The target is an ArnR1-like winged helix-turn-helix domain-containing protein from Sulfolobales.

Target sequence, possibly a single domain: MVKCSIEILNAILVAVYDATNGSLSAHVPLEAILRRFPGHLRGDVRRCVKELIKRGLLTLHPTRGSTTYQLTQRGLECATRLIKGEISSIEECY

Starting antibody Fv, with heavy (HC) and light (LC) chains each numbered sequentially: VH: QVQLVQSGAEVKKPGASVKVSCKASGYNITDDYMHWVRQAPGQRLEWMGDIRRRSGRTGYNQKFKGRVTITRDTSASTAYMELSSLRSEDTAVYYCARQYNWENNSWGQGTLVTVSS VL: DIVMTQSPLSLPVTPGEPASISCRSRQSLLEFYLDTFLAWYLQKPGQSPQLLIYKASDRASGVPDRFSGSGSGTDFTLKISRVEAEDVGVYYCFQGFTTQKTFGGGTKLEIK

The predicted pose of the binder on its target:
């Protein structure tokens, strides 16, 4: 199994930040995350979003029809610091 | 006020090592990233690596992996970059650069290292 | 590594006229979020580099509004609406997204 690169993990976290407009109460379906990436990367994104959950930066938010994804407090802080240039890698967040 | 003062110019022979220091004042060096960037005469800026805030973990440009060591002495408020197995193409100005975030960053004055036989 | 290609390499400009500097990435994976980590630096003669633009279009504190950045994907532009003598120096684009951070080749702006 190919491990998730730090670059793809950084990109997914920024993508979720964009998709939720930085809101801790917003939650988005996986497709909202995937469509922010080119098609050939979406398999990697689907696989690697789970790693962000494992690392406590994202959480699942169940709905009736599907599973949605949401920033945790730590995830929001991490994404914000990454975007502001305070850190260069999500490795500083867990 | 944040200030980064680097060690003086160095002249080295090929095969030697050089260790450049960067003394920080005005903040705690464990609070920010410290980057090292070099610039050979007439050439672009080139990122060499960094040492991270609290953890002190380092990241290196793959081009220099094995030859560059970045360290710091927190009690002396000083960061170091050591480049080994020097070659003539390593002649450059070496900068330390502190980064709090994009808007708040500082650069040292630069240290010229000349490698000649 | 992301290769950042700048053009032109040399840019002589008449004072008061506009200037435009291009920066292009060849890397496809990062192009969706490269703008988030795209910066422009100016190195004036005899000085350390200074940040002008970050996140492709945001001006750093104290940077005059005659400087503007734009672009997305793989193509980025720095514009100076009216060049002044103090703008002389070498301009570098920079990407900080990958662990292998890279600068462009530089564009030397000079007054003719």
């Amino acid at each position: 199994m190919v491990k998730c690169s730090i670059e793809i993990l950084n990109a997914i976290l920024v993508a979720v930040y964009d998709a939720t407009n930085g809101s801790l109460s917003a939650h988005v379906p996986l497709e909202a995350i995937l469509r922010r990436f080119p098609g050939h990367l979406r398999g990697d994104v689907r696989r690697c979003v789970k790693e962000l959950i494992k690392r406590g930066l994202l959480t699942l938010h169940p709905t009736r029809g599907s599973t949605t994804y949401q920033l945790t407090q730590r995830g929001l802080e991490c994404a914000t610091r990454l975007i502001k240039g305070e850190i260069s890698s999500i490795e500083e967040c867990y | 006020q944040v200030q980064l003062v680097q060690s003086g110019a160095e002249v080295k022979k090929p095969g030697a090592s050089v260790k450049v220091s960067c003394k920080a004042s005005g903040y705690n060096i464990t609070d920010d990233y410290m980057h090292w960037v070099r610039q050979a005469p007439g050439q672009r800026l080139e990122w060499m690596g960094d040492i991270r805030r609290r953890s002190g973990r380092t990241g290196y440009n793959q081009k220099f992996k094995g030859r560059v060591t970045i360290t710091r002495d927190t009690s002396a408020s000083t960061a170091y970059m050591e480049l080994s197995s020097l070659r003539s193409e390593d002649t450059a100005v070496y900068y330390c650069a502190r980064q709090y975030n994009w808007e708040n960053n500082s650069w040292g004055q630069g240290t010229l290292v000349t490698v000649s036989s | 590594d992301i290769v950042m290609t700048q053009s032109p390499l040399s840019l002589p400009v008449t004072p008061g006229e506009p200037a435009s500097i291009s920066c292009r990435s060849r890397q496809s994976l990062l192009e969706f979020y490269l703008d988030t980590f795209l910066a422009w630096y100016l190195q004036k003669p005899g000085q350390s580099p200074q940040l002008l633009i970050y996140k492709a279009s945001d001006r750093a504190s104290g940077v005059p509004d005659r400087f503007s950045g734009s672009g997305s994907g793989t193509d980025f532009t720095l514009k100076i609406s009216r060049v002044e003598a103090e703008d002389v120096g070498v301009y570098y684009c920079f990407q900080g997204f990958t662990t292998q951070k890279t600068f462009g080749g530089g564009t030397k702006l000079e007054i003719k």

Every structure and outcome here was computed rather than measured, and real binding may differ.

We began with HC R53->H, S55->D and N101->Q, a variant one would expect to bind much more weakly than the starting design. HC R53 had sat near the like charge of target R81, S55 had grazed target E92, and N101 had rested on target E86. The variant could not be placed reliably, so we can only suspect that an aspartate near E92 was unwelcome.

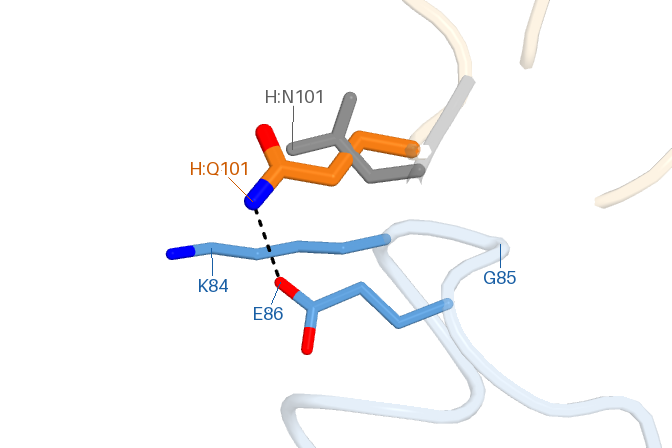
HC N101->Q near target K84, G85 and E86, with the old side chain gray, the new one orange and target residues blue. The close-ups each come from a single predicted structure, whose polar contacts are dashed; the text follows the consensus of the predictions, so the two can differ.

With HC R57->E, HC Y100->G and LC F97->W, the complex was predicted to be far weaker than the working design's. HC R57 had hydrogen-bonded to the backbone of target E91, and LC F97 had lain against target E7 and A11. No dependable pose emerged, though a glutamate beside E91 could plausibly be repelled.

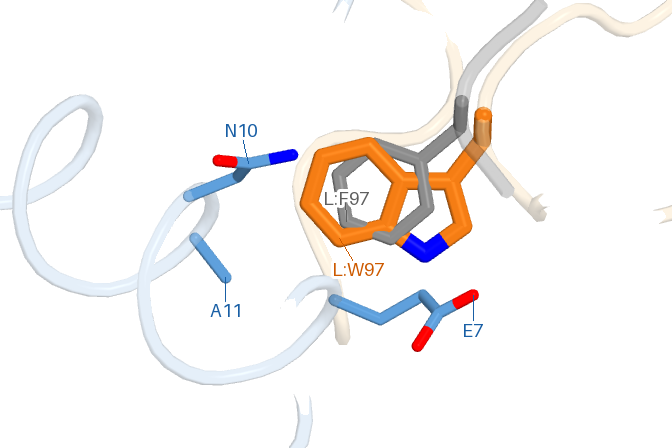
LC F97->W beside target E7, N10 and A11.

The computed effect of HC Y33->V, LC F32->W and LC T36->M was strongly unfavorable for binding. The original residues had touched target I87 and E92, the R36 to P38 stretch, and I83, respectively. With the variant's position uncertain, we could not assign blame.

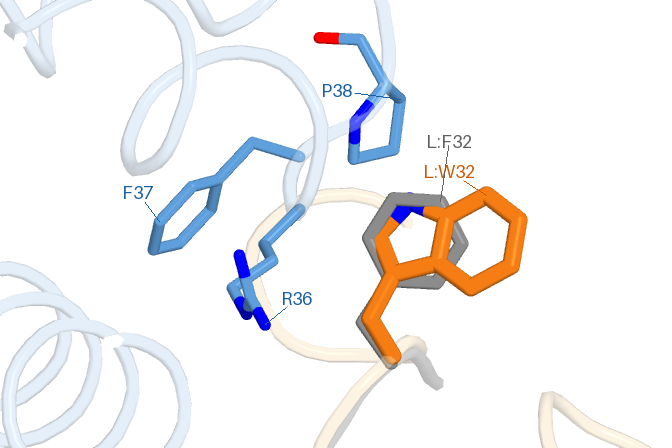
LC F32->W with target R36, F37 and P38.

One would expect HC R53->F with LC F32->Y to bind about as tightly as the working design, so we kept neither. HC F53 made no lasting contact, while LC Y32 held target R36 and P38 but not F37. Target R81 gained a salt bridge to HC D31 but now had HC R52 nearby, perhaps trading one repulsion for another.

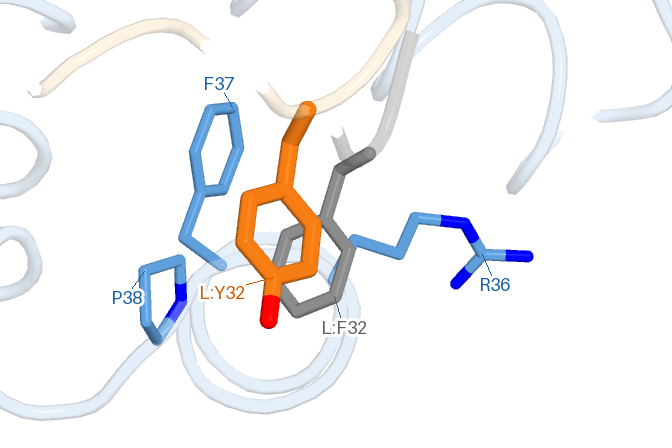
LC F32->Y with target R36, F37 and P38.

The complex carrying LC Y33->D and F37->W was modelled as much less tight. In CDR-L1, Y33 had covered target V14 and A15, and F37 had met target L82. There was no trustworthy new pose, but burying a carboxylate against such nonpolar residues is generally costly.

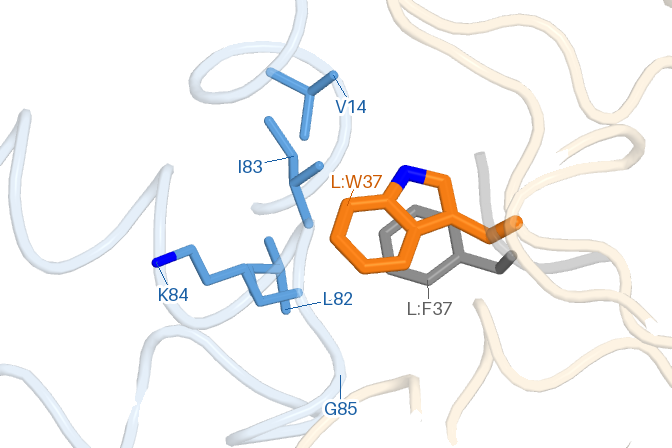
LC F37->W, laid onto the earlier pose, near target V14 and L82 to G85.

For HC W102->A, LC F37->V and LC T99->Y, the predicted effect was again heavily unfavorable. HC W102, in CDR-H3, had lain on target K84 and G85 and hydrogen-bonded to the backbone of I83 and K84. LC T99 had hydrogen-bonded to target E7. The variant found no convincing placement, possibly because two aromatic contacts shrank at once.

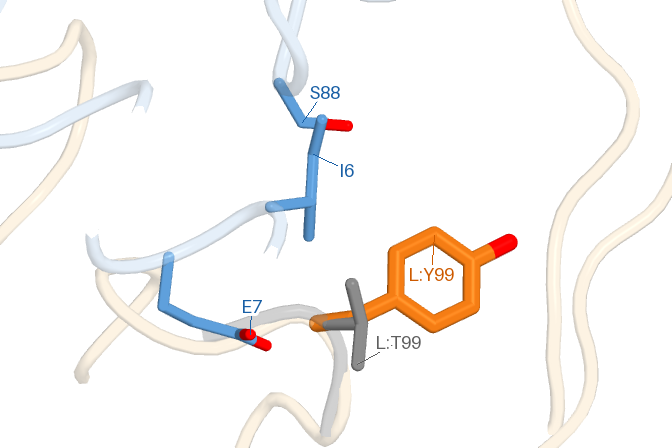
LC T99->Y, laid onto the earlier pose, near target I6, E7 and S88.

One would expect HC N101->K with LC F32->W to bind far more weakly. A lysine might seem a natural partner for target E86, which HC N101 had touched, but no reliable pose supported that. Both variants with LC W32 had now fared badly, hinting at too much bulk near target R36 to P38.

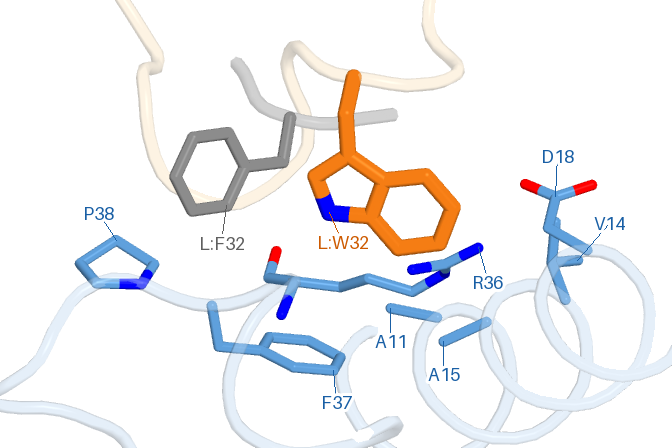
LC F32->W among target A11, V14, A15, D18 and R36 to P38.

The complex with HC N101->S, LC T36->L and LC F37->H was predicted to be about as tight as before, and the working design stayed. LC L36 kept the contact with target I83, but LC H37 let go of L82 and HC S101 only brushed E86. New contacts from LC L30 to target A11 and F37 may have compensated.

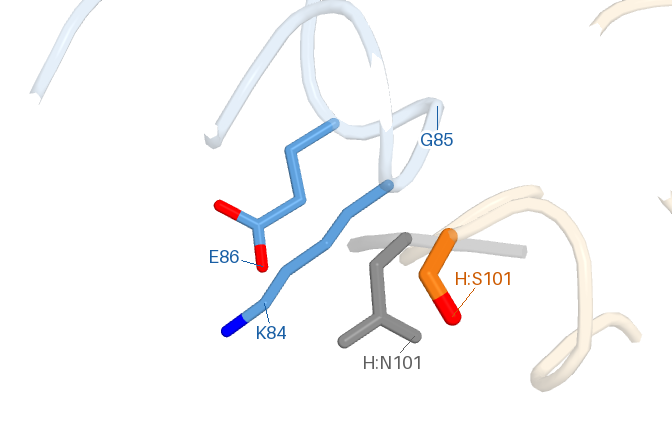
HC N101->S beside target K84, G85 and E86.

The modelled effect of HC N101->G, LC L30->I and LC F97->W was a large loss of binding. HC N101 had leaned on target E86, LC L30 had skimmed E7, and LC F97 had covered E7 and A11. The new pose was unresolved, though LC W97 had now appeared in two poor variants, suggesting limited room there.

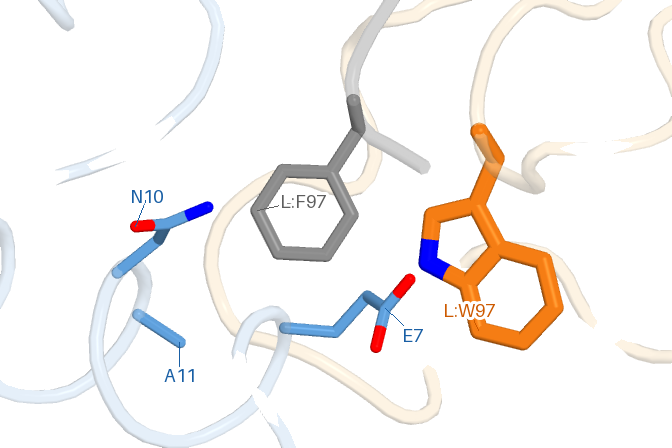
LC F97->W against target E7, N10 and A11.

One would expect the HC R52->K, Y100->K and W102->F variant to bind more tightly, and it became the working design. HC K52 still touched target E92 but gave up the salt bridges to E91 and E92, while K100 stayed peripheral. HC F102 lay across target I83, K84 and G85, keeping the backbone hydrogen bond to K84. Phenylalanine lacks tryptophan's ring NH, and LC K55 now bonded to the I83 backbone instead. That arrangement may have helped, though no replacement was tested alone.

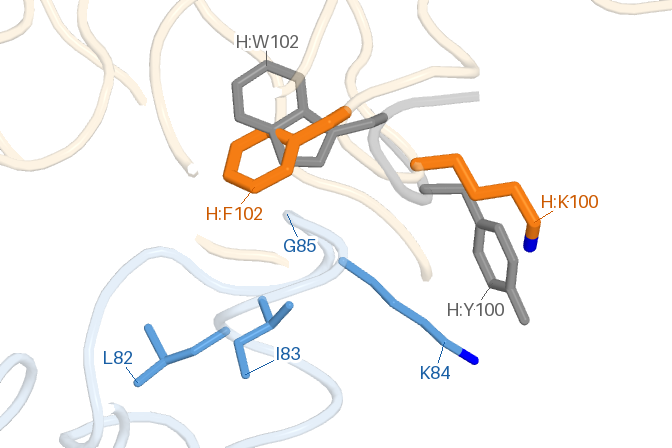
HC W102->F and Y100->K near target L82, I83, K84 and G85.

Adding LC L29->F and T36->L gave a complex predicted to be tighter still, and we carried both forward. LC F29 lost the leucine's contact with target L41, while LC L36 remained on target I83. Leucine plausibly suits that greasy neighbor better than threonine, but it had also been in a neutral variant, and the contacts did not really explain the gain.

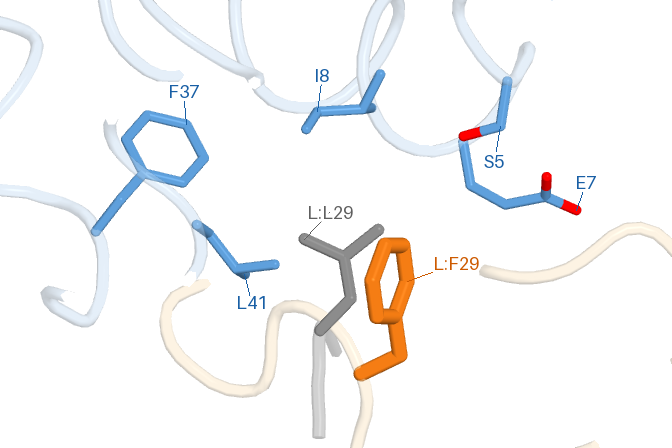
LC L29->F near target S5, E7, I8, F37 and L41.

The predicted effect of HC Q99->L with LC Y33->I was sharply unfavorable. Leucine could not reproduce the hydrogen bond from HC Q99 to the target G85 backbone, and LC I33 shifted from target V14 and A15 to A11 and V14. The bonds from HC F102 and LC K55 to the target backbone also vanished, so the grip on I83 to G85 had probably loosened.

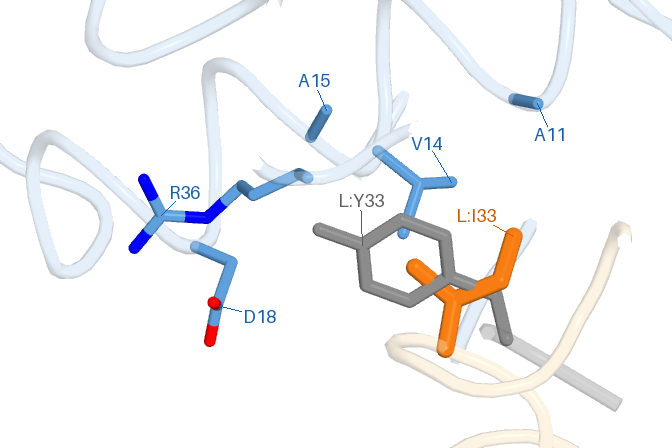
LC Y33->I with target A11, V14, A15, D18 and R36.

One would expect HC Y33->T, LC F32->L and LC D35->N to tighten binding, and this variant became the working design. HC T33 surrendered the tyrosine's packing on target I87 and S88 and its hydrogen bonds to S88. LC L32 grazed target A15 rather than R36, and position 35 stayed clear of the target. LC F37 regained target L82, but LC T99 lost a bond to E7, so the contacts left the improvement largely unexplained.

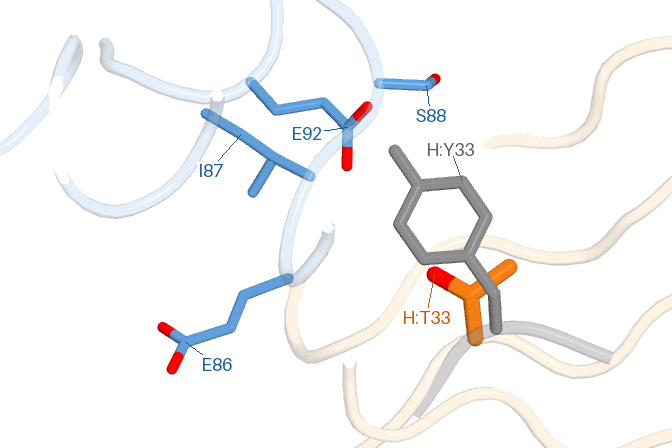
HC Y33->T beside target E86, I87, S88 and E92.

The complex with HC T33->H, HC F102->W and LC F97->Y was computed to be much weaker. HC H33 hardly reached the target, and LC Y97 added a hydrogen bond to the target E7 backbone. However, HC W102 no longer rested on target I83, LC K55 lost its bond there, and LC L30 left target F37 and L41. This fitted the idea that phenylalanine at HC 102 leaves room for LC K55.

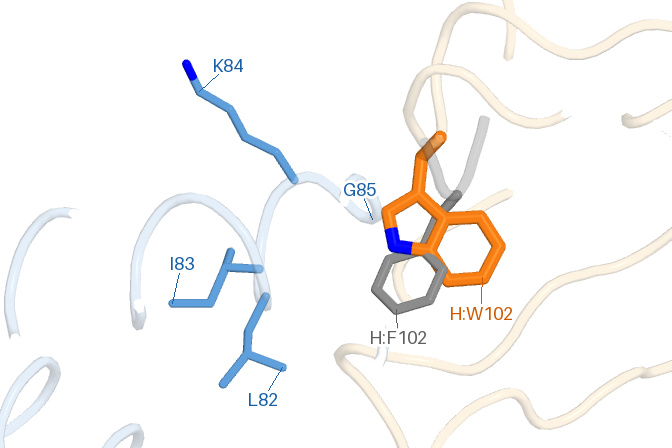
HC F102->W against target L82, I83, K84 and G85.

For HC R57->W, LC L36->F and LC T98->V, the expected effect on binding was severely unfavorable. HC R57 had only skimmed target E91, whereas LC L36 sat on V14 and LC T98 on E7. Crowding at V14 was conceivable, but there was no credible pose to check.

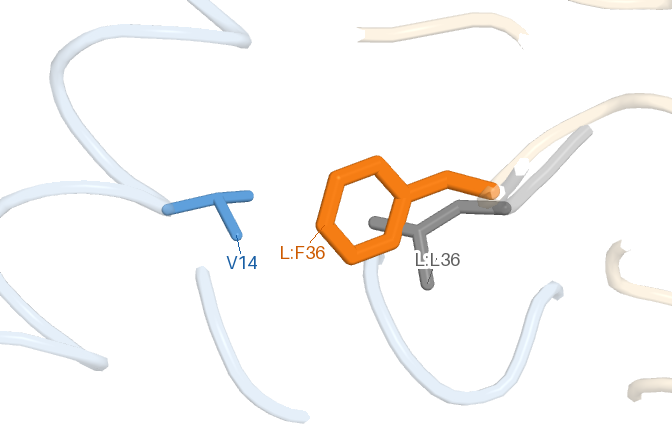
LC L36->F, laid onto the earlier pose, beside target V14.

One would expect HC F102->E, LC Y33->R and LC L36->V to bind far more weakly too. Charges replaced the rings lying on target I83 to G85 and on A11 and V14, while the leucine touching V14 was shortened. The variant had no settled position, and lost nonpolar packing seemed a likely cause.

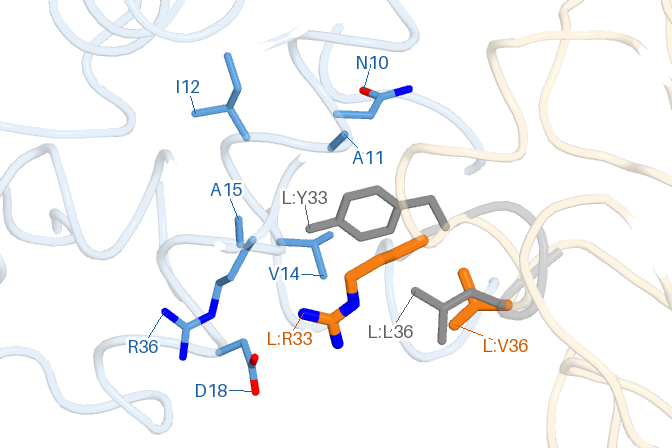
LC Y33->R and L36->V, laid onto the earlier pose, near target N10, A11, V14 and D18.

The complex with HC N101->T, LC F29->L and LC L30->P was predicted to be tighter, and we adopted all three. HC T101 stayed marginal, LC L29 reached target E7, and LC P30 kept target A11 and F37 while releasing I8 and L41. LC L32 settled on target V14 and D18, and LC Y33 hydrogen-bonded to N10. Proline restricts the backbone and may have shaped CDR-L1 to fit this helix.

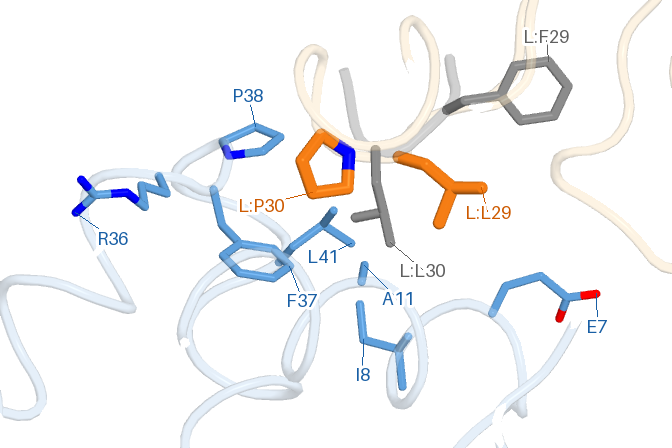
LC L30->P and F29->L near target E7, I8, A11, F37 and L41.

The modelled effect of HC T101->S, HC F102->L and LC L29->F was unfavorable for binding. HC S101 and LC F29 made much the same contacts as their predecessors. HC L102 kept target K84 and G85 but missed I83, and the hydrogen bonds from LC K55 and Y33 disappeared. Leucine perhaps covered this spot less well than a flat ring.

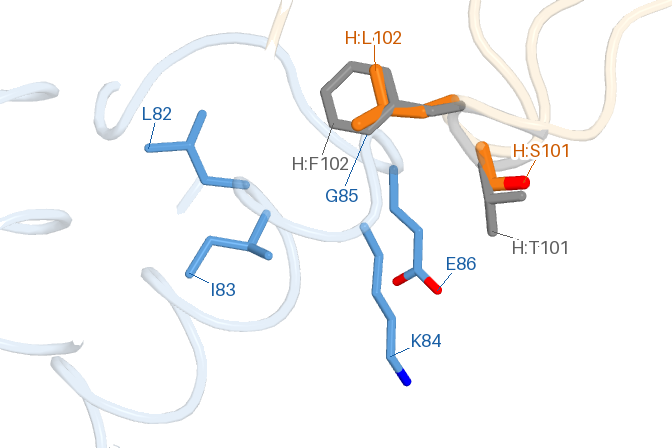
HC F102->L and T101->S near target L82 to E86.

The best design was therefore the one that introduced LC P30. It was predicted to bind far better than the start, with a confidently modelled interface.

Final design: VH: QVQLVQSGAEVKKPGASVKVSCKASGYNITDDTMHWVRQAPGQRLEWMGDIKRRSGRTGYNQKFKGRVTITRDTSASTAYMELSSLRSEDTAVYYCARQKTFENNSWGQGTLVTVSS VL: DIVMTQSPLSLPVTPGEPASISCRSRQSLPELYLNLFLAWYLQKPGQSPQLLIYKASDRASGVPDRFSGSGSGTDFTLKISRVEAEDVGVYYCFQGFTTQKTFGGGTKLEIK

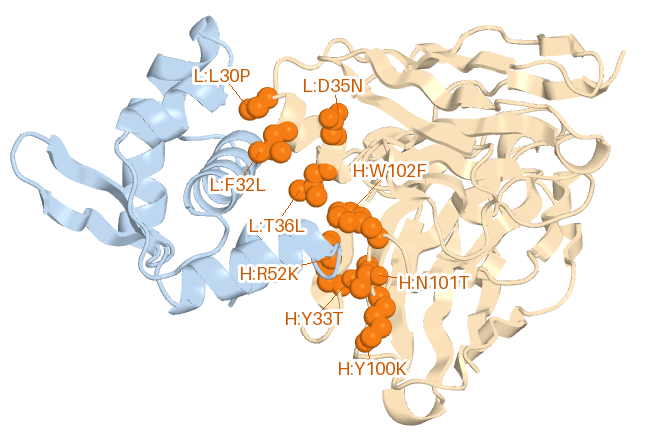
The whole final complex, with the target pale blue, the binder pale orange and side chains differing from the start as orange spheres.

So what does this target want? The predictions favor a grip on two patches. At target L82 to G85, they favor phenylalanine at HC 102 over tryptophan or leucine, with LC F37 on L82 and LC L36 bridging I83 and V14. The target backbone there needs hydrogen-bond partners, supplied by HC Q99, LC K55 and the main chain of HC F102.

Along the helix from target E7 to D18, they favor LC Y33, whose ring covers A11 and V14 while its hydroxyl can bond to N10. Modest side chains surround it: LC L29 and T98 on E7, P30 on A11 and nearby target F37, and L32 on V14 and D18. Salt bridges to target E91 and E92 appeared dispensable.

The predictions argue against tryptophan at LC 32 or 97, charges at LC 33 or HC 102, and a nonpolar residue at HC 99. Since replacements always came in groups, each of these preferences remains an inference.